The target was calcium and integrin-binding protein 1.

Target sequence: MGQKCSQFTEEELQDYQDLTYFTKKEVLQVHNKFKVLAPEKVGHNRNAKLPMNKVLQYPELRVNPFGDRICKIFSSSHDGDCTFEDFLDMMSVFCEAAPTAVKAEHAFRIFDFDGDDMLGVADLREVIDRLIGPHRLTDLEMAHLVQNILAEADLDDDGALSFAEFEHVVDKSPDFSSVFKIHL

Starting nanobody, numbered sequentially along the chain: QVQLQESGGGLVQAGGSLRLSCATSTHSFRLSNTAWFRQAPGKEREFVAVLGPVKGSTDYANSVKNRFTISRDNAKNTVYLQMNSLKPEDTAVYYCAAVRRLTGLRPAEYYDNWGQGTQVTVSS

Structure prediction before any mutation:
């Protein structure tokens, strides 16, 4: 007997393919990566919800300075705990096949720590703090950096970035997308 | 040609309830992120609720949390917004919007299919 039964129906695989940048085979590969994070839970229940600390054990999330934010943005319960569908969406958005515009849309949500659909001074400070890691800027250095970003990007001069203004920044900065790439 | 059709709006007293419906013959809500937005006179359109495709994850604006519930009936291809404990601040034109993606974003610019809107008026 040569073939294993799929854990998903053909209709489910078709739905996932239609809604992601993955083929059906790639959807199954992502499921295997999700299962490795908690084999006992996922092996018994393909609808299992993994706690954020398990999801963050995925190598490319573990090393990402925004890993917790990524989990929270894609988490259907908004606590960073992820079902397979949450994880699949995360992997799809940040795979190489996904357009940069799609990645920018999700990055804006990741950077919007206070959830007001604008990237204000506090959001930009938090982003910079996470990117520089253990190195610390003085308050003056941080203020100058934030002001320089706003001076280059804030087309409406309102002290915060809209998504449109943020997208403009991303178009000018080819290094942006490297922060969010996730390989299968 | 209108692809999404809202219904169920009207006048209601504060503390009352309404259920809005969003229907279409040209889209599958099972495969769509479907959201409700609202716009009060003189204000920008604001996010209210979103329902994801397939298993139907939900997200809500803080101002409506625990009062509004978004849901879907796949057999009728219809999305609902159940609005309870209504307040005068909820008075607005309510719009249904959809996009063919696994997760939805809160900004209205993400959505490419819109209904015409239905008026909800909450009297004090």
């Amino acid at each position: 007997m040569g073939q294993k039964c799929s854990q998903f129906t053909e209709e489910e695989l078709q739905d996932y393919q239609d809604l992601t940048y993955f083929t059906k085979k790639e959807v199954l590969q992502v499921h295997n990566k999700f299962k490795v994070l908690a084999p006992e839970k996922v092996g018994h229940n393909r609808n299992a919800k993994l706690p954020m600390n398990k999801v963050l054990q995925y190598p490319e999330l573990r090393v990402n300075p925004f890993g917790d934010r990524i989990c929270k943005i894609f988490s259907s319960s908004h606590d960073g705990d992820c079902t397979f569908e949450d994880f699949l969406d995360m992997m799809s958005v940040f795979c190489e096949a996904a357009p940069t515009a799609v990645k920018a849309e999700h990055a804006f949500r990741i950077f919007d720590f206070d959830g007001d659909d604008m990237l204000g001074v506090a959001d930009l400070r938090e982003v910079i703090d996470r990117l520089i890691g253990p190195h610390r800027l003085t308050d003056l250095e941080m203020a100058h950096l934030v002001q320089n970003i706003l001076a280059e990007a804030d087309l409406d001069d309102d002290g915060a970035l809209s998504f449109a203004e943020f997208e403009h920044v991303v178009d000018k900065s080819p290094d942006f997308s490297s922060v969010f790439k996730i390989h299968l | 040609q209108v692809q999404l059709q809202e219904s169920g709006g009207g006048l209601v007293q504060a503390g009352g309830s309404l259920r809005l419906s969003c229907a279409t013959s040209t889209h599958s809500f099972r495969l769509s992120n479907t959201a409700w937005f609202r716009q009060a006179p003189g204000k920008e359109r604001e996010f209210v609720a979103v329902l994801g495709p397939v298993k139907g994850s939900t997200d809500y604006a803080n101002s409506v949390k625990n009062r509004f519930t978004i849901s879907r009936d796949n057999a009728k291809n219809t999305v609902y917004l159940q609005m309870n404990s209504l307040k005068p601040e909820d008075t607005a034109v309510y719009y249904c919007a959809a996009v063919r993606r696994l997760t939805g974003l809160r900004p209205a610019e993400y959505y490419d299919n819109w209904g015409q809107g239905t008026q909800v008026t909450v009297s004090s």

All structures and binding outcomes described here were computed, and none was measured.

V54I, in CDR2 of the binder, left the predicted stability of the complex essentially unchanged. The starting design had no reliable placement on the target, whereas in the variant Ile54 lay against target Leu19. Isoleucine extends valine by a methylene group and suits a nonpolar neighbor, but this contact brought no clear advantage. The starting design remained the baseline.

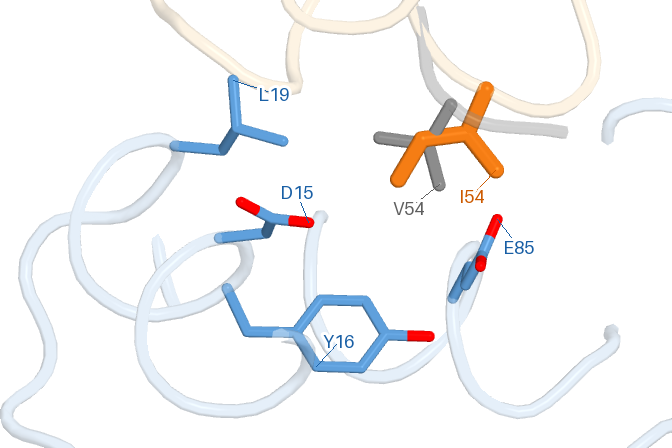
V54I near target Asp15, Tyr16, Leu19 and Glu85, with the old side chain in gray, the new one in orange and target residues in blue. The close-ups each come from a single predicted structure, whose polar contacts are dashed; some don't hold up in repeat predictions, and the text doesn't count them.

R30L + Y110F was disfavored by the calculation. The replacements removed a positive charge from CDR1 and a hydroxyl from CDR3, making both loops more hydrophobic. Neither the baseline nor the variant adopted a dependable pose, so there were no contacts to explain the decline, and the pair was dropped.

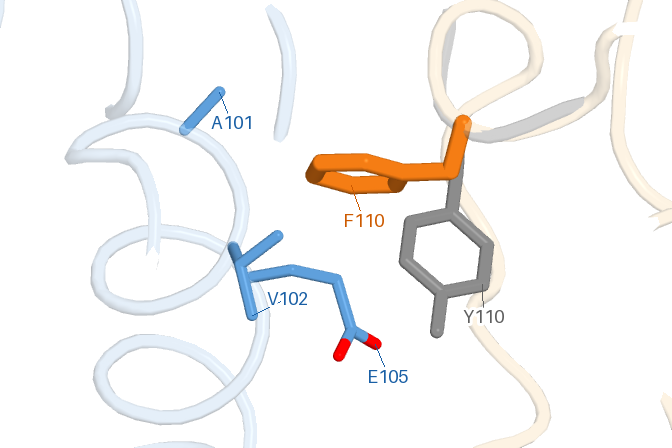
Y110F near target Ala101, Val102 and Glu105, with the old binder superimposed on the new pose.

P107L + Y110L, both in CDR3, was predicted to stabilize the complex. A defined binding mode emerged, in which binder Leu107 rested against target Phe163 and binder Leu110 against target Val102. Both partners are hydrophobic helix residues, well matched to an aliphatic side chain. Replacing proline also frees the backbone and restores an amide hydrogen, which may have helped the loop settle. The contributions of the two leucines were not separated, and both were carried into the new baseline.

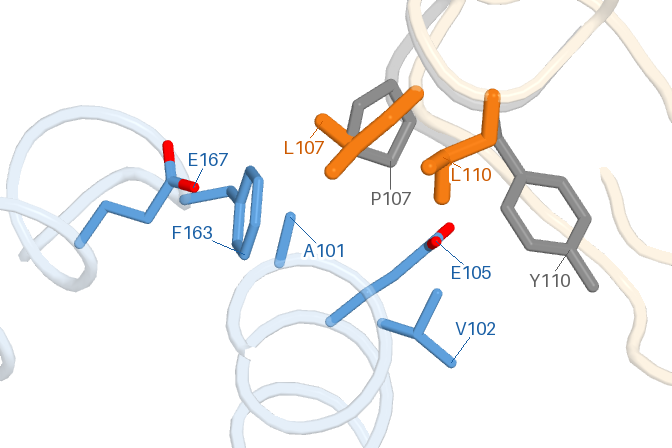
P107L + Y110L near target Ala101, Val102, Glu105, Phe163 and Glu167, with the old binder superimposed on the new pose.

The calculation disfavored R101L + L105N, another CDR3 pair. In the baseline, binder Arg101 lay against target Tyr21 and hydrogen-bonded to it, while binder Leu105 only grazed target Glu105 and His106. The variant could no longer be placed reliably. Leucine cannot reproduce the hydrogen bond of arginine, which offered a plausible cause, although the asparagine may also have contributed. Neither replacement was kept.

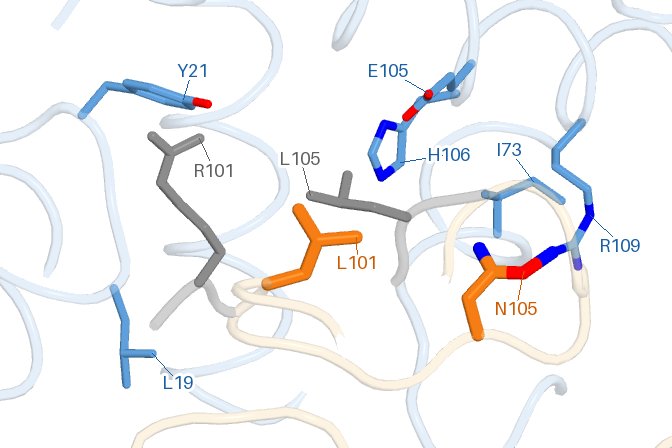
R101L + L105N with target Leu19, Tyr21, Ile73, Glu105, His106 and Arg109.

L31F + R101L was predicted to destabilize the complex. In CDR1, Phe31 contacted target Asp15 as Leu31 had, so the aromatic ring found no new partner. Binder Leu101 stayed against target Tyr21 without the hydrogen bond, and binder Leu105 moved closer to target Glu105. The result again suggested that Tyr21 was better served by a side chain offering a polar group as well as surface, but the effect of Phe31 could not be excluded. The baseline was retained.

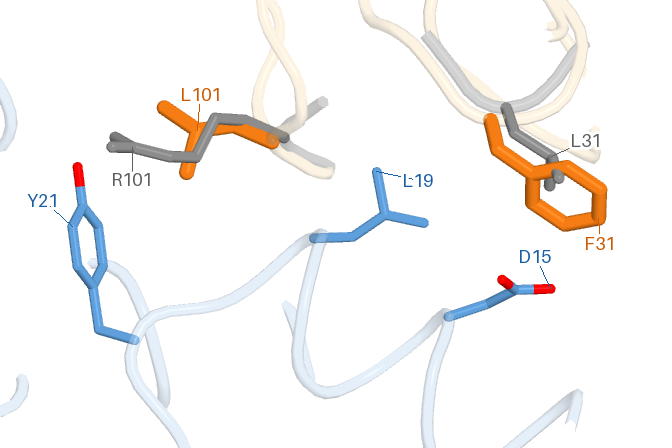
L31F + R101L with target Asp15, Leu19 and Tyr21.

S57V, in CDR2, was neither favored nor disfavored by the calculation. Binder Ser57 had only brushed Ser76 in a target loop, and Val57 made fuller contact with it. A small polar partner offers little hydrophobic surface to bury, which may explain why the closer fit made no appreciable difference. The replacement was not adopted.

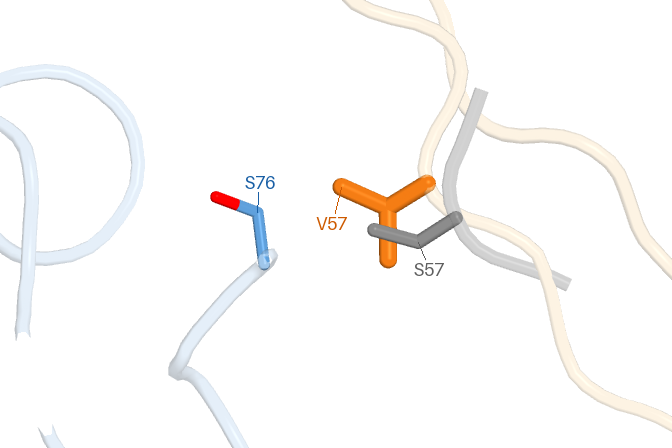
S57V beside target Ser76.

L31I on its own was disfavored by the calculation. Binder Ile31 remained against target Asp15, and binder Arg100 gained contact with target Asp18, so the contacts did not account for the decline. Isoleucine branches closer to the backbone than leucine and may have suited the CDR1 conformation less well. Leu31 was kept.

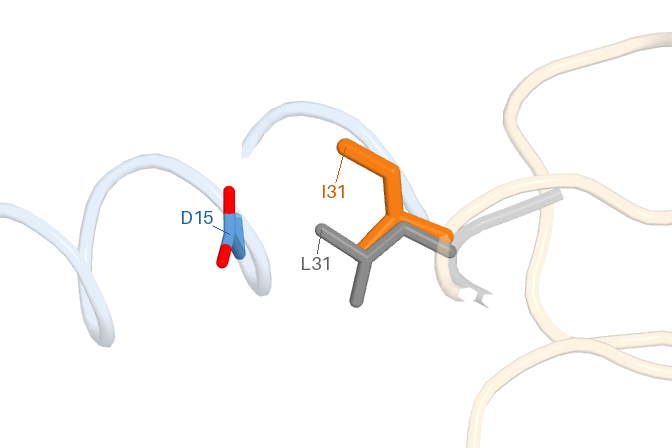
L31I beside target Asp15.

T103D + L107R, in CDR3, was predicted to destabilize the complex severely. Binder Thr103 had hydrogen-bonded to target Asp89 through both its backbone and its side chain while touching target Val93 and His106, and binder Leu107 had covered target Phe163. The variant had no dependable pose. In the baseline geometry, an aspartate at 103 would face the like charge of Asp89, and an arginine at 107 would bring charge to a hydrophobic contact. Either mismatch could have been responsible, and both replacements were discarded.

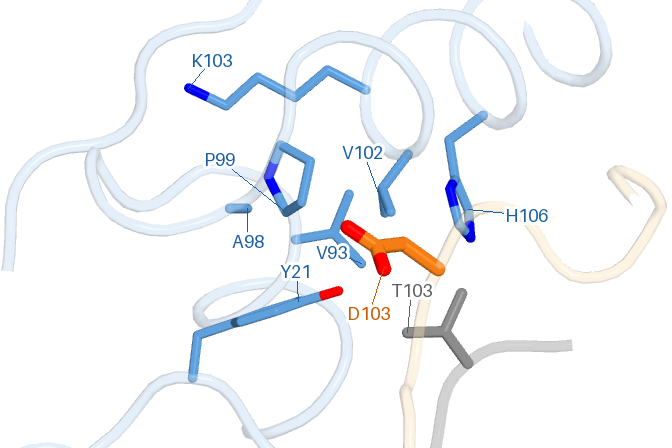
T103D near target Tyr21, Val93, Ala98, Pro99, Val102, Lys103 and His106, with the variant superimposed on the earlier design's pose.

The single CDR3 replacement L102G was disfavored by the calculation. Binder Leu102 had nestled among target Leu19, Thr20, Leu88 and Asp89, with a hydrogen bond joining its main chain to that of Leu19. With glycine, the binding mode became uncertain. Glycine can still form main-chain hydrogen bonds, so the loss more likely reflected the missing nonpolar side chain or a more flexible loop. The baseline stood.

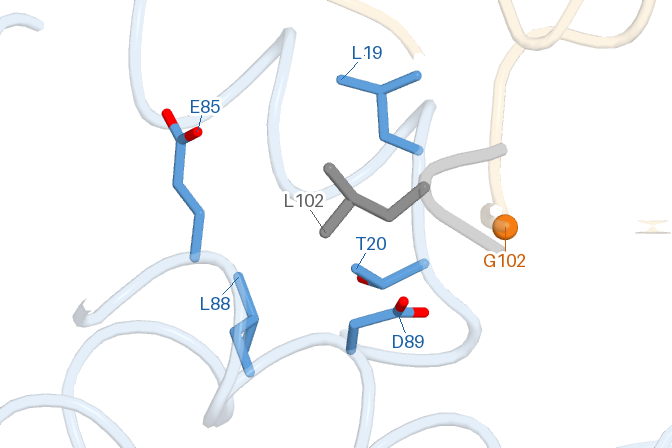
L102G near target Leu19, Thr20, Glu85, Leu88 and Asp89, with the variant superimposed on the earlier design's pose.

For L105I + L110Y in CDR3, the prediction was a less stable complex. Binder Ile105 contacted target Val102 and Glu105, a closer engagement than Leu105 had made. However, the restored Tyr110 only skimmed target Tyr21 and Val102, where Leu110 had sat firmly against the valine. The hydrogen bonds from binder Arg101 to target Tyr21 and from the binder Thr103 backbone to target Asp89 also disappeared. These changes suggested that the loop was seated less well, through either replacement or both, and the pair was not carried forward.

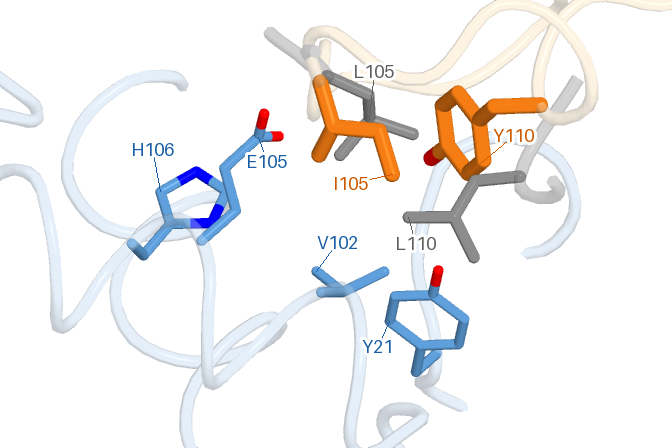
L105I + L110Y with target Tyr21, Val102, Glu105 and His106.

L31I + L110I was disfavored by the calculation. The baseline leucines had contacted target Asp15 and Val102, respectively, but the variant could not be positioned with confidence. L31I alone had been unfavorable while still yielding a pose, so Ile110 may have added to the disruption. Because these residues are isomers, shape was a likelier cause than hydrophobicity. Both leucines stayed.

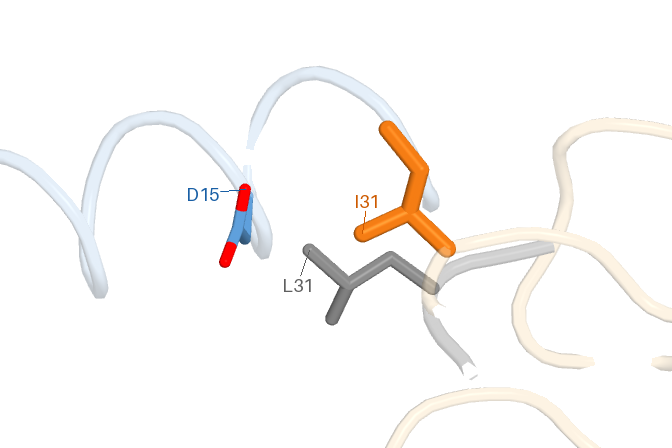
L31I beside target Asp15.

G104N + R106N, in CDR3, was predicted to destabilize the complex. Binder Gly104 had lain at the edge of contact with target Glu105, His106 and Arg109, and Asn104 only grazed Glu105. Binder Arg106 had formed a salt bridge with target Asp117 and a backbone hydrogen bond to target Glu105, whereas Asn106 kept only marginal contact with target Glu105 and Arg109. Asparagine lacks the reach and charge for that salt bridge, a likely cost, though replacing glycine could also have strained the loop. The variant was set aside.

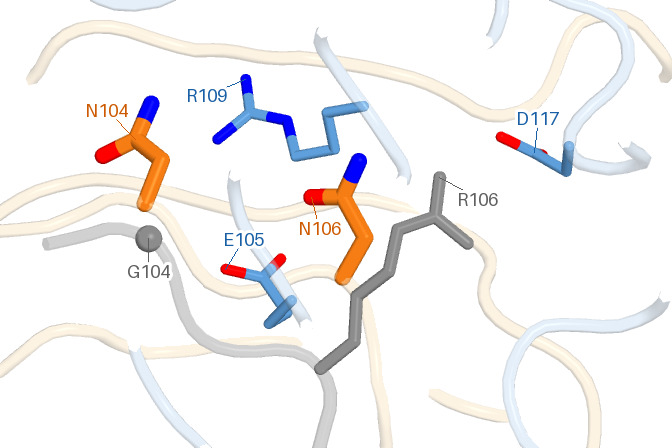
G104N + R106N with target Glu105, Arg109 and Asp117.

The calculation disfavored D59E + T103N. In CDR2, Glu59 preserved the salt bridge that Asp59 had made with target Arg109. In CDR3, Asn103 still hydrogen-bonded to target Asp89 and touched target His106, but the backbone hydrogen bond to Asp89 and the contact with target Val93 were gone. Threonine combines a hydroxyl with a methyl group and may therefore have fitted this mixed polar and nonpolar site better. A cost from the longer acid at 59 remained possible, and neither replacement was retained.

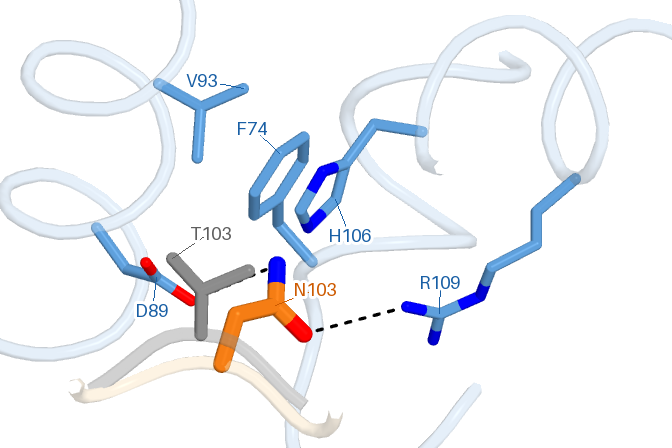
T103N with target Phe74, Asp89, Val93, His106 and Arg109.

L102V had little net effect on predicted stability. The shorter binder side chain contacted target Val102 in place of the site around target Leu19 and Leu88, and the main-chain bond to Leu19 was lost. So were the hydrogen bonds from binder Arg101 to target Tyr21 and from binder Thr103 to target Asp89. The contacts did not explain why these losses were tolerated, and they cautioned against treating any one of those bonds as indispensable. Taken with L102G, the result suggested that this position needed a nonpolar side chain, though not necessarily leucine. The baseline was unchanged.

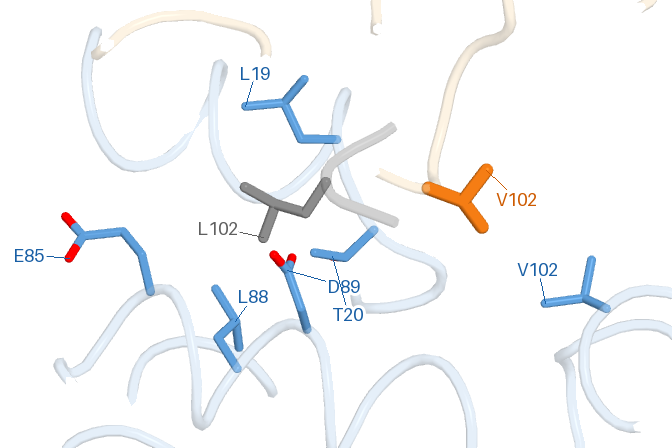
L102V with target Leu19, Thr20, Glu85, Leu88, Asp89 and Val102.

T58A + R106Q was predicted to destabilize the complex. In CDR2, Thr58 had made glancing contact with target His78, and Ala58 had no persistent partner. The binder shifted, and Gln106 lay against target Ser76, Ser77 and His78, hydrogen-bonding to the Ser76 backbone. This replaced the interactions of Arg106 with target Glu105 and Asp117. Binder Leu31 gained contact with target Leu19, while binder Arg101 lost its hydrogen bond to target Tyr21. As with asparagine, a neutral amide at 106 appeared a poor substitute for the salt bridge, although it was not tested alone. The pair was dropped.

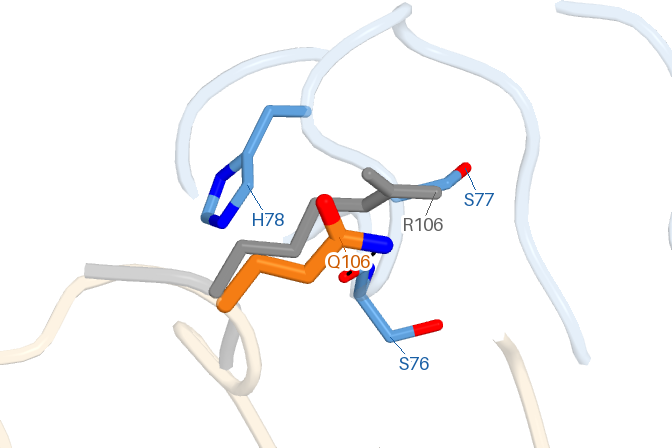
R106Q near target Ser76, Ser77 and His78, with the old binder superimposed on the new pose.

P53A + V54K, in CDR2, was favored by the calculation. Binder Pro53 had no persistent contact, whereas Ala53 met target Leu19. Binder Val54 had merely rested against target Glu85, while Lys54 formed a salt bridge with it and also lay along target Tyr16 and Leu19. Lysine suits such a site because its methylene chain can cover nonpolar surface while its amine reaches the acid. Removing proline may also have let the loop adjust, so the gain could not be assigned to lysine alone. Although binder Thr103 lost its backbone hydrogen bond to target Asp89, this variant became the baseline.

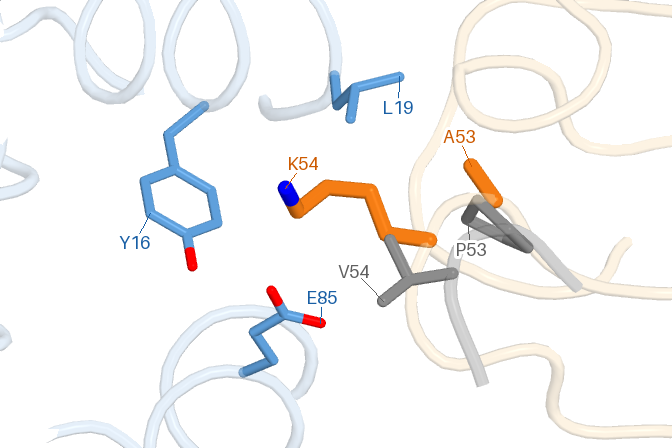
P53A + V54K with target Tyr16, Leu19 and Glu85.

G52A, also in CDR2, was predicted to stabilize the complex by a large margin. Neither glycine nor alanine at this position made steady contact with the target. The gains appeared elsewhere: binder Lys55 met target Asp86, binder Ser57 met target Ser76, and Asn62 of the binder framework met target Asp116. Alanine restricts the backbone more than glycine does, so it probably acted indirectly, holding CDR2 in a shape that presented nearby residues to the target. The replacement joined the baseline.

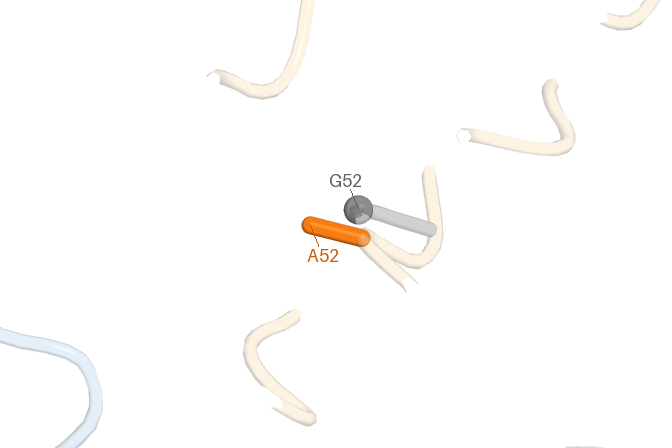
G52A, with no target residue close enough to be drawn.

K54R + L107V was strongly disfavored by the calculation. Binder Arg54 kept the contacts with target Tyr16 and Leu19 and the salt bridge to Glu85, and added a salt bridge to target Asp15. Binder Val107, like Leu107, touched target Glu105 and Phe163 and hydrogen-bonded to Glu105 through its backbone. Binder Thr103 switched its hydrogen bond from target His106 to Asp89, and a like-charge approach between binder Glu109 and target Glu167 disappeared. These contacts did not explain so large a decline. The bulkier arginine or the shorter, branched valine may have fitted less well, and neither was kept.

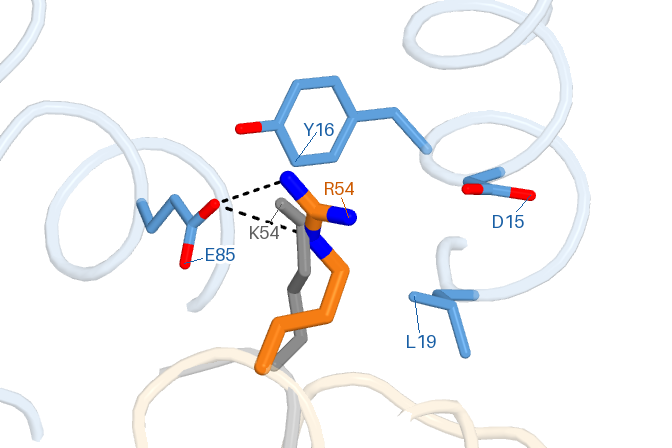
K54R with target Asp15, Tyr16, Leu19 and Glu85.

The best design overall carried G52A + P53A + V54K + P107L + Y110L. It was strongly favored by the calculation over the starting nanobody and had a confidently predicted interface.

Final sequence: QVQLQESGGGLVQAGGSLRLSCATSTHSFRLSNTAWFRQAPGKEREFVAVLAAKKGSTDYANSVKNRFTISRDNAKNTVYLQMNSLKPEDTAVYYCAAVRRLTGLRLAELYDNWGQGTQVTVSS

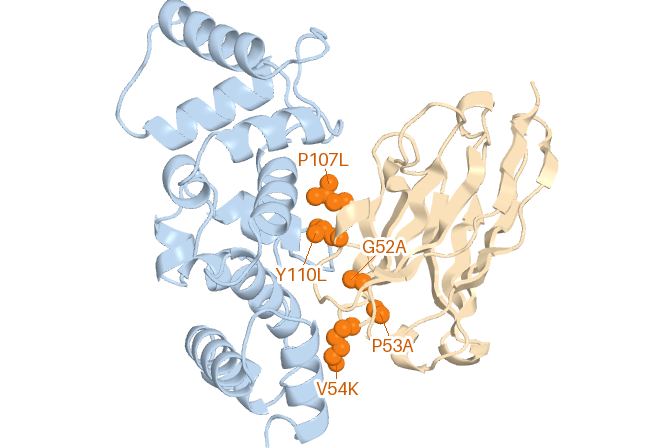
The whole final complex, with the target in pale blue, the binder in pale orange and the side chains that differ from the start as orange spheres.

For this target, the predictions favored aliphatic contacts from CDR3 surrounded by complementary charges. Binder Leu107 and Leu110 covered target Phe163 and Val102, and binder Leu102 occupied the site around target Leu19 and Leu88, although valine had been tolerated at 102. Binder Thr103 supplied a small, partly polar side chain between target Val93 and His106, and binder Arg101 hydrogen-bonded to target Tyr21 and the Asp18 backbone. The target's acidic residues were met by long basic side chains: Glu85 by binder Lys54, Asp86 and Asp89 by Lys55, Asp18 by Arg100, and Asp117 by Arg106. Binder Asp59 paired in turn with target Arg109. The clearest gain from a single replacement came from alanine at binder position 52, which appeared to support CDR2 without touching the target.

The predictions argued against glycine at binder position 102 and isoleucine at 31. With less certainty, because the replacements came in pairs, they also argued against leucine at 101, aspartate or asparagine at 103, neutral amides at 106, arginine at 54, and departures from leucine at 107 or 110. Additional contacts or chemically conservative replacements did not by themselves ensure a more stable predicted complex.